Side-chain swaps in a minibinder against a DUF6590 domain-containing protein

The target is a DUF6590 domain-containing protein from Pleosporineae.

Target sequence: MLIGKQVFKMLWTEPAGQVNPGKSRNSTHFSTVLLNEQAYSEIRYFVVVRNKGSFSQCIPIQTYKGRGATKPNLNVDDHGVIHTSKTAPVLLPGEQLTKYSIRVQPDEAETLEPSSRVNYGKAYAVEHNVKVLNIGMVVENHRYLIESYFRAAMCD

Starting binder: QSEEEEEEEEKLEEMYRLGMRLKRMLEEELSNNPELSEEEREQKRQQIRFFEQLIRFVEERRRQ

The two are predicted to dock like this:
């Protein structure tokens, strides 16, 4: 069961299409064959913004192959630091993030990579019938920031 | 081994560990919750089968 401002990870599966010869393999992506169809599975990380009953609106956490928000062609203003440490990790060289860093109280030994960045401008619907692994909860005094930044990114 | 091969192996290991944990959690739910409906049980069994296929795929790739 997903609850607001929970951070979790899951195996995300997409139907496989025809594979383009030039498609580069991302180290966070992995191809599998499931049942009678080919599918791609990858580990995806999310923050729950709102529980909607049968699904939750979630925003993704990515490292962009360790580049964080220095990756080309990102909407940098939609991104922020998210971390499981006592103090926020240092920004990467050249990184232009201005949003307040979000601290997550981890469950057990779960951690987020130091280059983990939440994208407030990209919402996903995550169904509640899919099993996920809890990472932790956004600390109480940071939860309002998740809502504020999400609303700002969605409303332009 | 190159850095790309080491990164790929790390991601395969992460995927393997996550698949194993999720499968175990679902198996425990099936064993421990008598109030699950048959529909809920079948949906959980389908997810377990998915994770078993993923686990076997990663194991097979490691042997190569």
């Amino acid at each position: 069961m997903l609850i607001g401002k929970q951070v979790f990870k899951m195996l995300w599966t997409e139907p496989a299409g025809q594979v383009n010869p030039g498609k580069s393999r991302n180290s966070t992506h992995f191809s599998t064959v499931l049942l009678n169809e080919q599918a791609y599975s990858e580990i995806r990380y999310f923050v729950v913004v709102r529980n909607k009953g049968s699904f939750s609106q979630c925003i993704p956490i990515q490292t962009y192959k360790g580049r964080g928000a220095t990756k080309p062609n990102l909407n940098v203003d939609d991104h922020g630091v998210i971390h499981t440490s006592k103090t926020a990790p240092v920004l990467l060289p050249g990184e232009q993030l201005t949003k307040y860093s979000i601290r997550v109280q981890p469950d057990e030994a779960e951690t987020l990579e130091p280059s983990s960045r939440v994208n407030y401008g990209k919402a996903y619907a995550v169904e509640h019938n899919v099993k996920v692994l809890n990472i932790g909860m956004v600390v109480e005094n940071h939860r309002y920031l998740i809502e504020s930044y999400f609303r700002a990114a969605m409303c332009d | 081994q190159s850095e790309e091969e080491e990164e790929e192996e790390e991601k395969l290991e992460e995927m393997y560990r996550l698949g194993m944990r999720l499968k175990r959690m679902l198996e425990e739910e099936l064993s421990n919750n008598p109030e699950l409906s048959e529909e809920e049980r079948e949906q959980k069994r389908q997810q377990i089968r998915f994770f078993e296929q993923l686990i076997r795929f990663v194991e097979e790739r490691r042997r190569q």

All structures and binding effects described here are predicted by computation, and none is measured.

Trial 1. M15→D is made in the starting binder, which is the first template (the best design so far). M15, in binder helix 1, rests against target L11, S41 and I43. The variant scores far below the template and is dropped. It has no reliable predicted pose, probably because a short, charged aspartate is costly to bury against leucine and isoleucine and cannot fill the space of methionine.

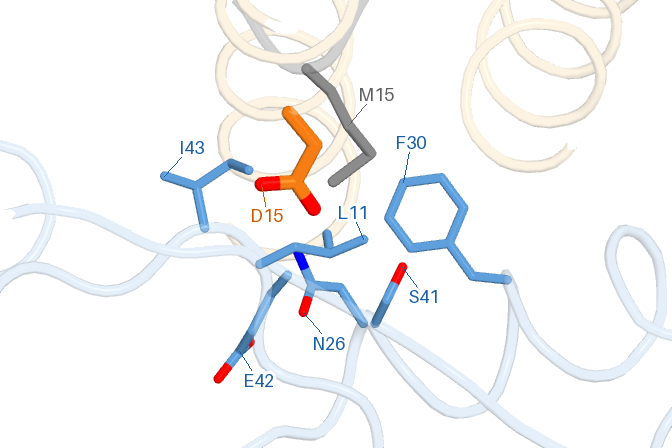
M15→D near target L11, S41 and I43, with the old side chain gray, the new one orange and target residues blue. Only one of the repeated predictions is pictured each time, with dashes for its possible hydrogen bonds; the text follows the consensus of the predictions, so the two can differ.

Trial 2. In E8→Q + E14→I + L22→F + R61→E, the main contact involved is L22, which lies against target K131, V132 and L133. E14 grazes target I43, R61 grazes target R25, and E8 has no steady partner. This set scores far below the template. The binder cannot be placed with confidence. Phenylalanine may be too bulky for position 22, though the other swaps could contribute.

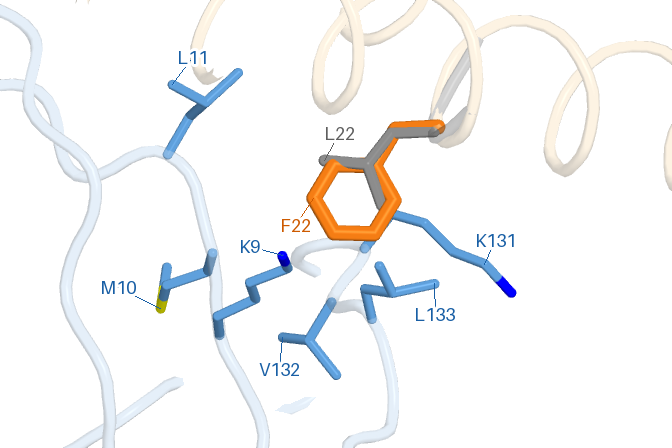
An overlay of L22→F beside target L11, K131, V132 and L133.

Trial 3. L26→N replaces a helix 1 leucine that leans on target K131. The result scores far below the template, with no dependable pose. Lysine has a long hydrocarbon stem beneath its charge, and leucine probably covers that stem in a way that polar asparagine cannot.

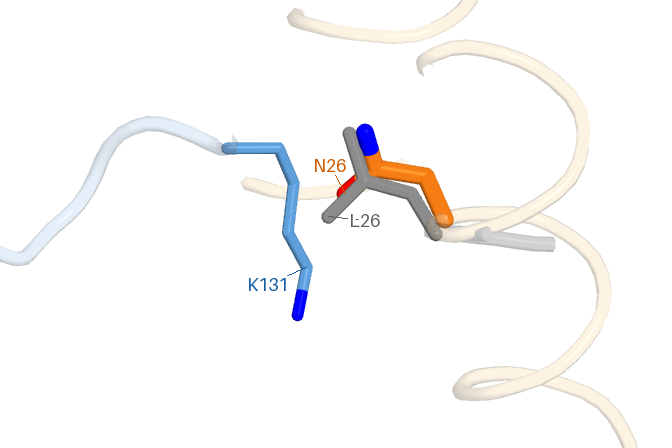
L26→N next to target K131.

Trial 4. F57→S removes a helix 2 ring that sits against target F30 and T32. The variant scores above the template and takes its place. Serine makes no steady target contact in this model, so no new interaction accounts for the gain. The ring may have crowded this edge of the interface.

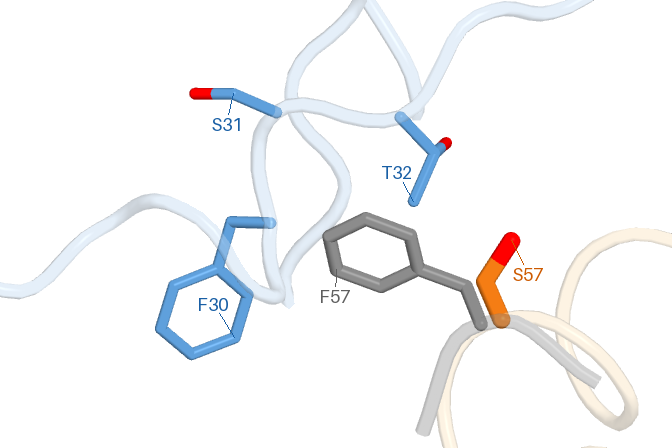
F57→S with target F30, S31 and T32.

Trial 5. R61→Q alters an arginine near the end of helix 2 that, in the new template, lies against target H29. It scores about level with the template and is not kept. Glutamine only brushes H29, while binder Q47 gains contact with target V130. The arginine's charge and reach appear dispensable.

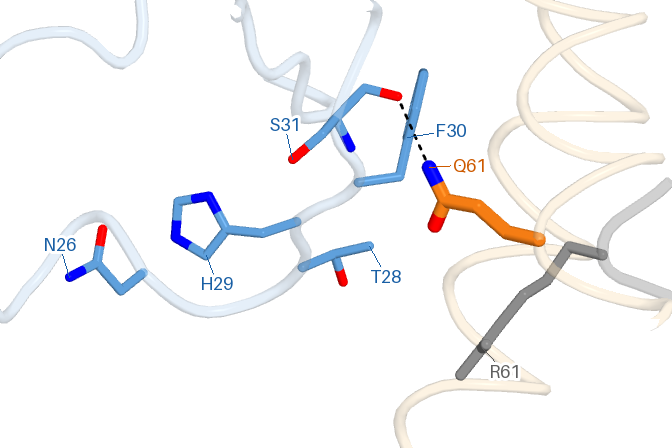
R61→Q near target T28, H29 and F30.

Trial 6. E14→L + L18→F + L22→E + E29→K all fall in helix 1. L18 nestles among target K9, M10, L11, I43 and L133, and L22 meets target L11 and K131 through L133. E29 forms a salt bridge with target K131, while E14 sits near the like-charged target E113. The combination scores far below the template. The binder moves to another surface, with F18 among target Y100, Y144 and Y149, L14 on Y144, E22 hydrogen-bonded to Y149, and K29 paired with target D77. A charge in the hydrophobic face and a lysine facing K131 plausibly disfavor the original site.

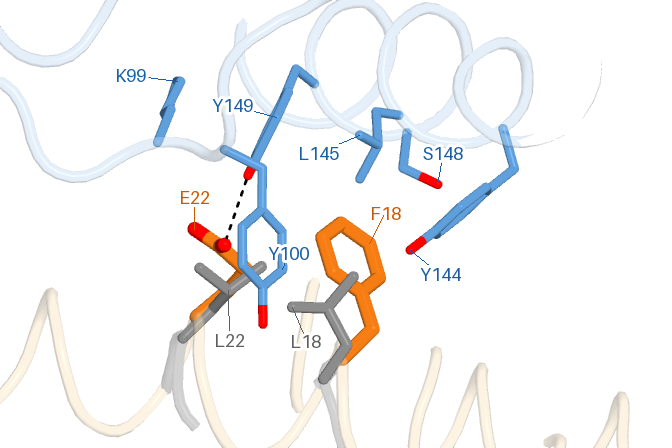
An overlay of L18→F + L22→E with target Y100, Y144, L145 and Y149.

Trial 7. L18→D + G19→L + R21→E + L22→F changes both central leucines, which share target L11 and L133. G19 skims target L11, and R21 lies on L133 while bridging to target E108. Together the swaps score far below the template. The pose shifts: D18 pairs with target K9 but lacks the leucine's broad packing, E21 makes no bridge, and binder Q47 loses its hydrogen bonds to the target backbone. The new salt bridge probably cannot repay these losses, though no single swap can be blamed.

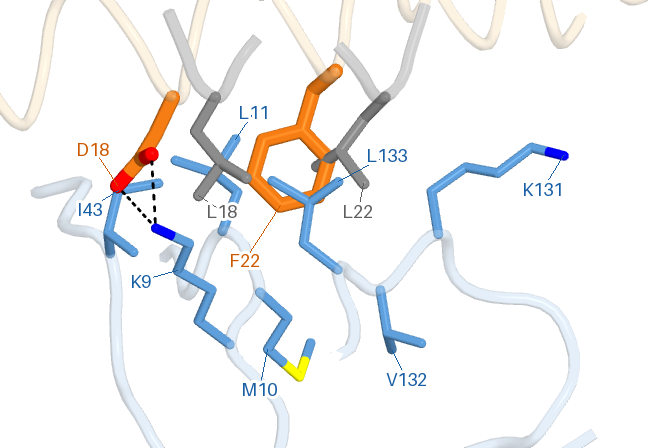
L18→D + L22→F among target K9, M10, L11, K131 and L133.

Trial 8. E29→D + Q43→S + F50→G + E60→R spans both helices. E29 pairs with target K131, Q43 grazes target N129, F50 rests on target T13, and E60 has no steady contact. Scoring above the template, this variant becomes the new one, with all four swaps carried forward. D29 keeps the salt bridge, S43 still grazes N129, and neither G50 nor R60 holds a contact. Binder R21 loses its bridge to target E108, and binder K44 now sits near the like charge of K131. These contacts do not explain the gain, but they suggest that the ring at 50 is unnecessary.

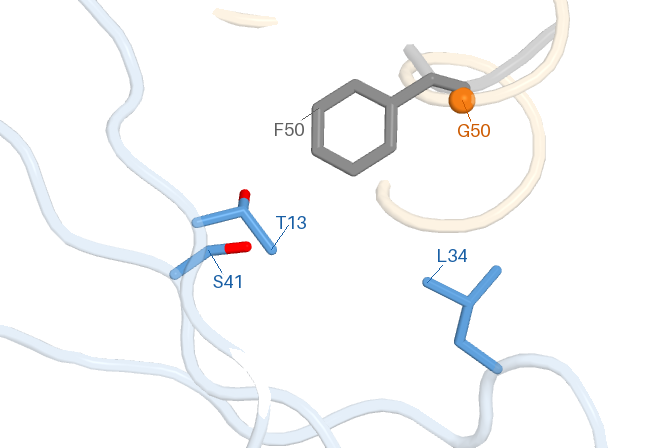
F50→G near target T13, L34 and S41.

Trial 9. K44→Y replaces the helix 2 lysine whose positive charge lies close to target K131. It scores below the template. Tyrosine makes only glancing contact with target N129 and K131, and binder R21 gains a bridge to target E110. The contacts leave the drop unexplained, since removing an apparent repulsion would be expected to help.

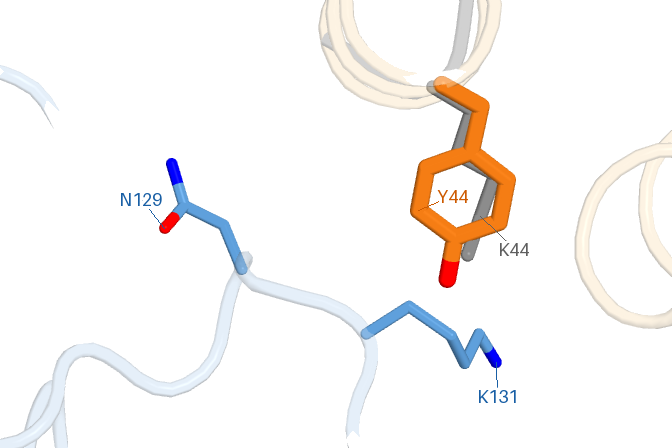
K44→Y beside target N129 and K131.

Trial 10. The swaps are E14→A + K44→E + Q47→E + Q53→R. Q47, in helix 2, hydrogen-bonds to the backbone of target N129 and K131, with K44 nearby. E14 lies on target I43, and Q53 brushes target L34. The variant scores far below the template, and no convincing pose emerges. Q47→E is a plausible cause, as glutamate cannot donate hydrogen bonds to backbone carbonyls as glutamine can, but it is not tested alone.

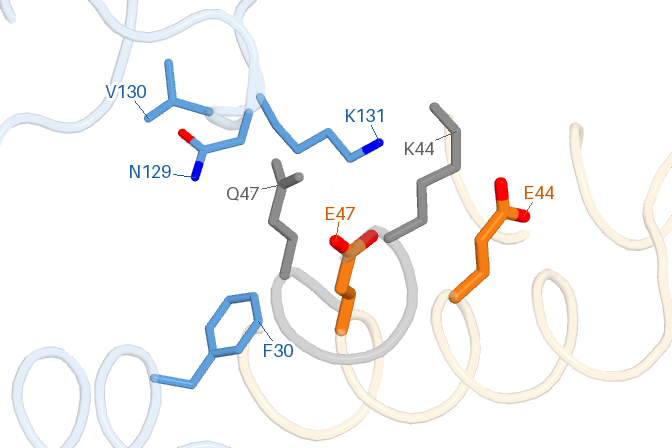
K44→E + Q47→E with target N129, V130 and K131.

Trial 11. L18→M + K44→E + Q47→M + S57→R changes the leucine amid target L11, I43 and L133, the lysine near target K131, the backbone-bonding glutamine, and a serine that now touches target F30. This design scores far below the template. M18 keeps the leucine's partners, E44 bridges to K131, and R57 hydrogen-bonds to the backbone of target S31. However, M47 lacks the glutamine's hydrogen bonds, and binder M25 and D29 both lose hold of K131. Those losses may outweigh the added polar contacts.

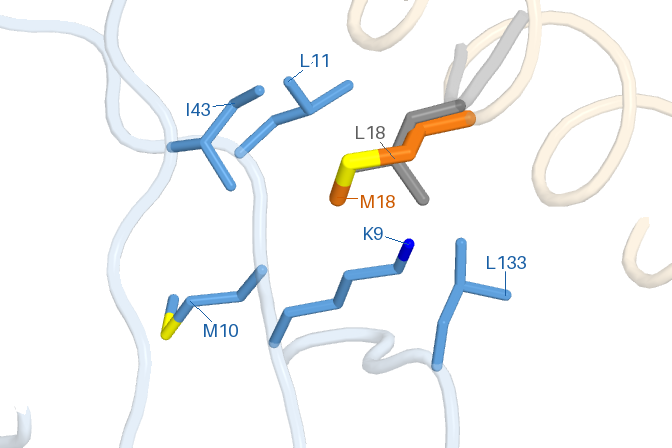
L18→M among target K9, M10, L11, I43 and L133.

Trial 12. E9→M changes an early helix 1 residue with no lasting target contact. The variant scores roughly even with the template, which stays. Methionine finds no partner either, so this position probably matters little to the interface. Binder R21 picks up a bridge to target E110 without evident benefit.

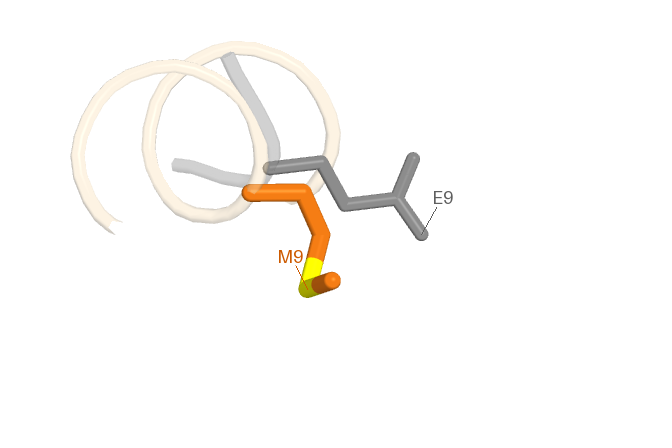
E9→M, with no target residue close enough to draw.

Trial 13. In K11→H + E14→W + L18→V + V58→S, the old K11 lies against and hydrogen-bonds to target T28. E14 touches target I43, L18 fills the patch around target L11, and V58 meets target F30. The set scores far below the template. With no trustworthy pose, the cause is uncertain. Valine is shorter than leucine and less suited to a helix, and tryptophan may crowd the area around I43.

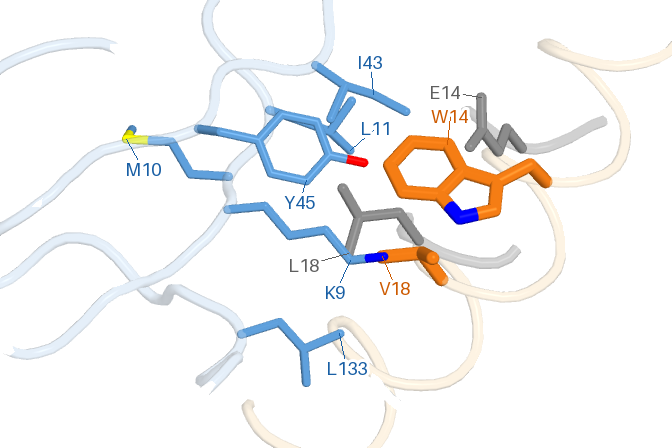
An overlay of E14→W + L18→V with target K9, L11, I43, Y45 and L133.

Trial 14. L22→Q alone replaces the leucine lying against target L11, K131, V132 and L133. It scores far below the template. Glutamine hydrogen-bonds to the backbone of L11 and K131 but gives up packing against V132 and L133, and binder Q47 loses its own bond to the K131 backbone. The site seems to need nonpolar contact that new hydrogen bonds cannot replace.

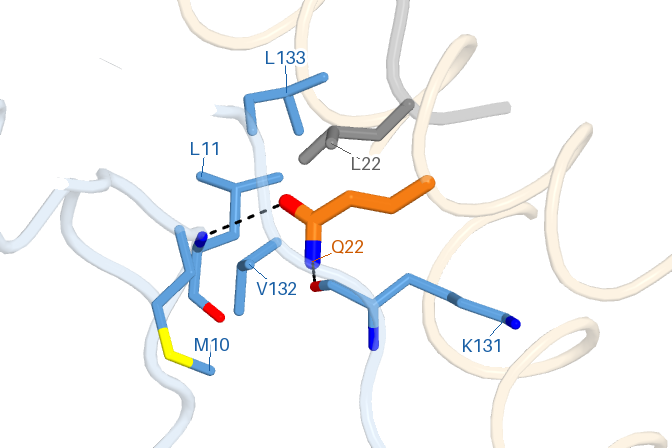
L22→Q beside target L11, K131, V132 and L133.

Trial 15. F51→K exchanges a helix 2 ring resting on target L11 for a charged side chain. The result scores about the same as the template and is not adopted. Lysine still lies against L11, and binder R21 gains a bridge to target E110. The lysine's hydrocarbon stem probably stands in for the ring while its charged tip reaches water.

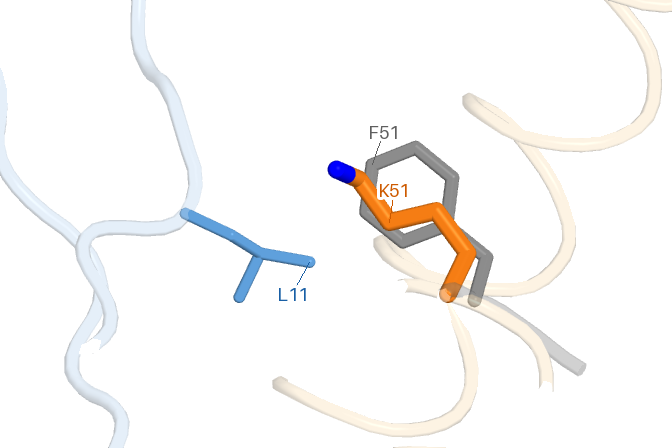
F51→K next to target L11.

Trial 16. E14→R + L18→P + L22→F + S43→M replaces the leucines covering target L11 and L133, along with E14 on target I43 and S43 at the fringe of target N129. The variant scores far below the template, and its placement is unresolved. Proline likely distorts helix 1 in the middle of its contact face, although the ring at 22 or the other swaps may share the blame.

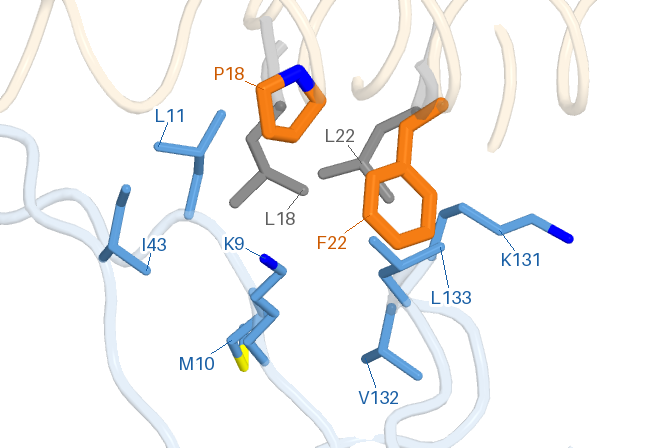
An overlay of L18→P + L22→F with target L11, I43, K131 and L133.

Trial 17. R21→I changes a helix 1 arginine that leans on target L133. It scores on a par with the template, so arginine stays. Isoleucine keeps the same contact, which suggests that a carbon-rich side chain is enough here and the charge is optional.

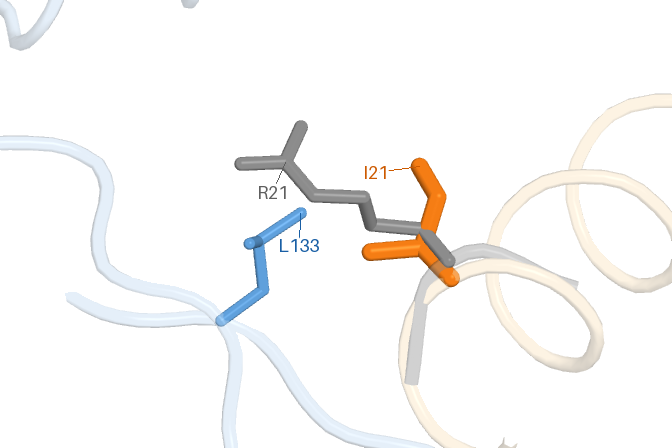
R21→I beside target L133.

Trial 18. K11→V + K44→E + F51→Q + S57→T alters residues around the central leucines. K11 hydrogen-bonds to target T28, K44 lies near target K131, F51 covers target L11, and S57 touches target F30. The combination scores far below the template. V11 and T57 have no steady contacts, E44 and Q51 only skim their neighbors, and binder L22 loses target L133. Several small losses may add up, but their shares cannot be separated.

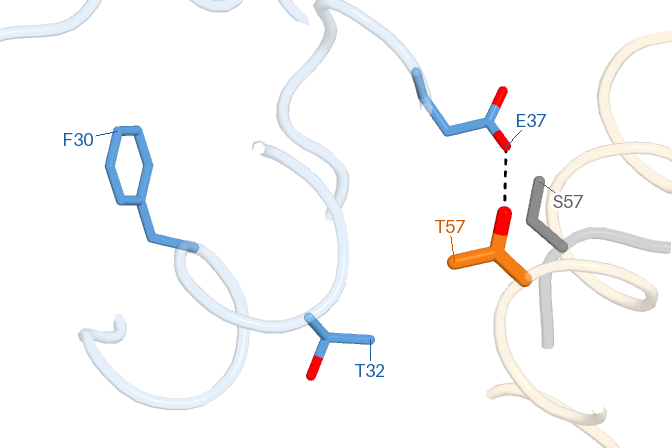
S57→T near target F30, T32 and E37.

The best design overall is the template from trial 8. It carries E29→D + Q43→S + F50→G + F57→S + E60→R, scores above the starting binder, and has a confidently predicted interface.

Final binder: QSEEEEEEEEKLEEMYRLGMRLKRMLEEDLSNNPELSEEERESKRQQIRGFEQLIRSVERRRRQ

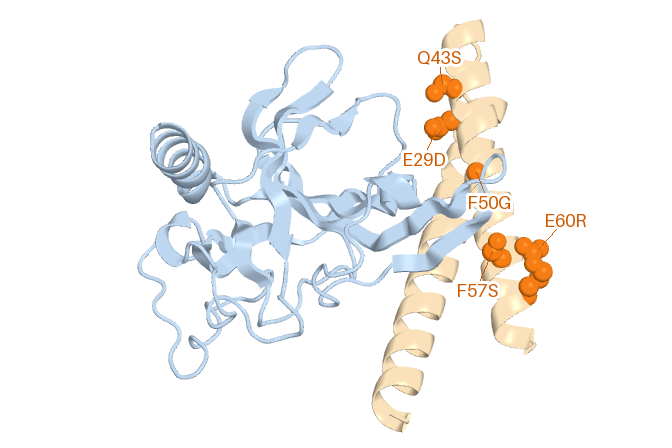
The whole final complex, with the target pale blue, the binder pale orange and side chains that differ from the start as orange spheres.

The predictions favor a binder that lays a nonpolar helix face across the target strands bearing L11, I43 and K131 through L133. Binder M15, L18, L22 and L26 carry that face. Single swaps argue against aspartate at 15 and polar amides at 22 and 26. The case for leucine at 18, and against phenylalanine at 22, is consistent but rests on combined swaps. Around target K131, the favored arrangement has binder M25 and L26 against the lysine, an acidic residue at 29 pairing with its charge, and Q47 hydrogen-bonding to the backbone of target N129 and K131, though only position 26 is tested alone.

Near target F30, the predictions prefer serine to phenylalanine at binder position 57. They tolerate lysine at 51 and isoleucine at 21, both of which preserve packing, as well as the swaps tried at 9 and, singly, at 61. Lysine remains the best residue seen at 44 despite its like-charged neighbor. Above all, they disfavor charge or proline within the hydrophobic face, and trading its packing for extra salt bridges or hydrogen bonds.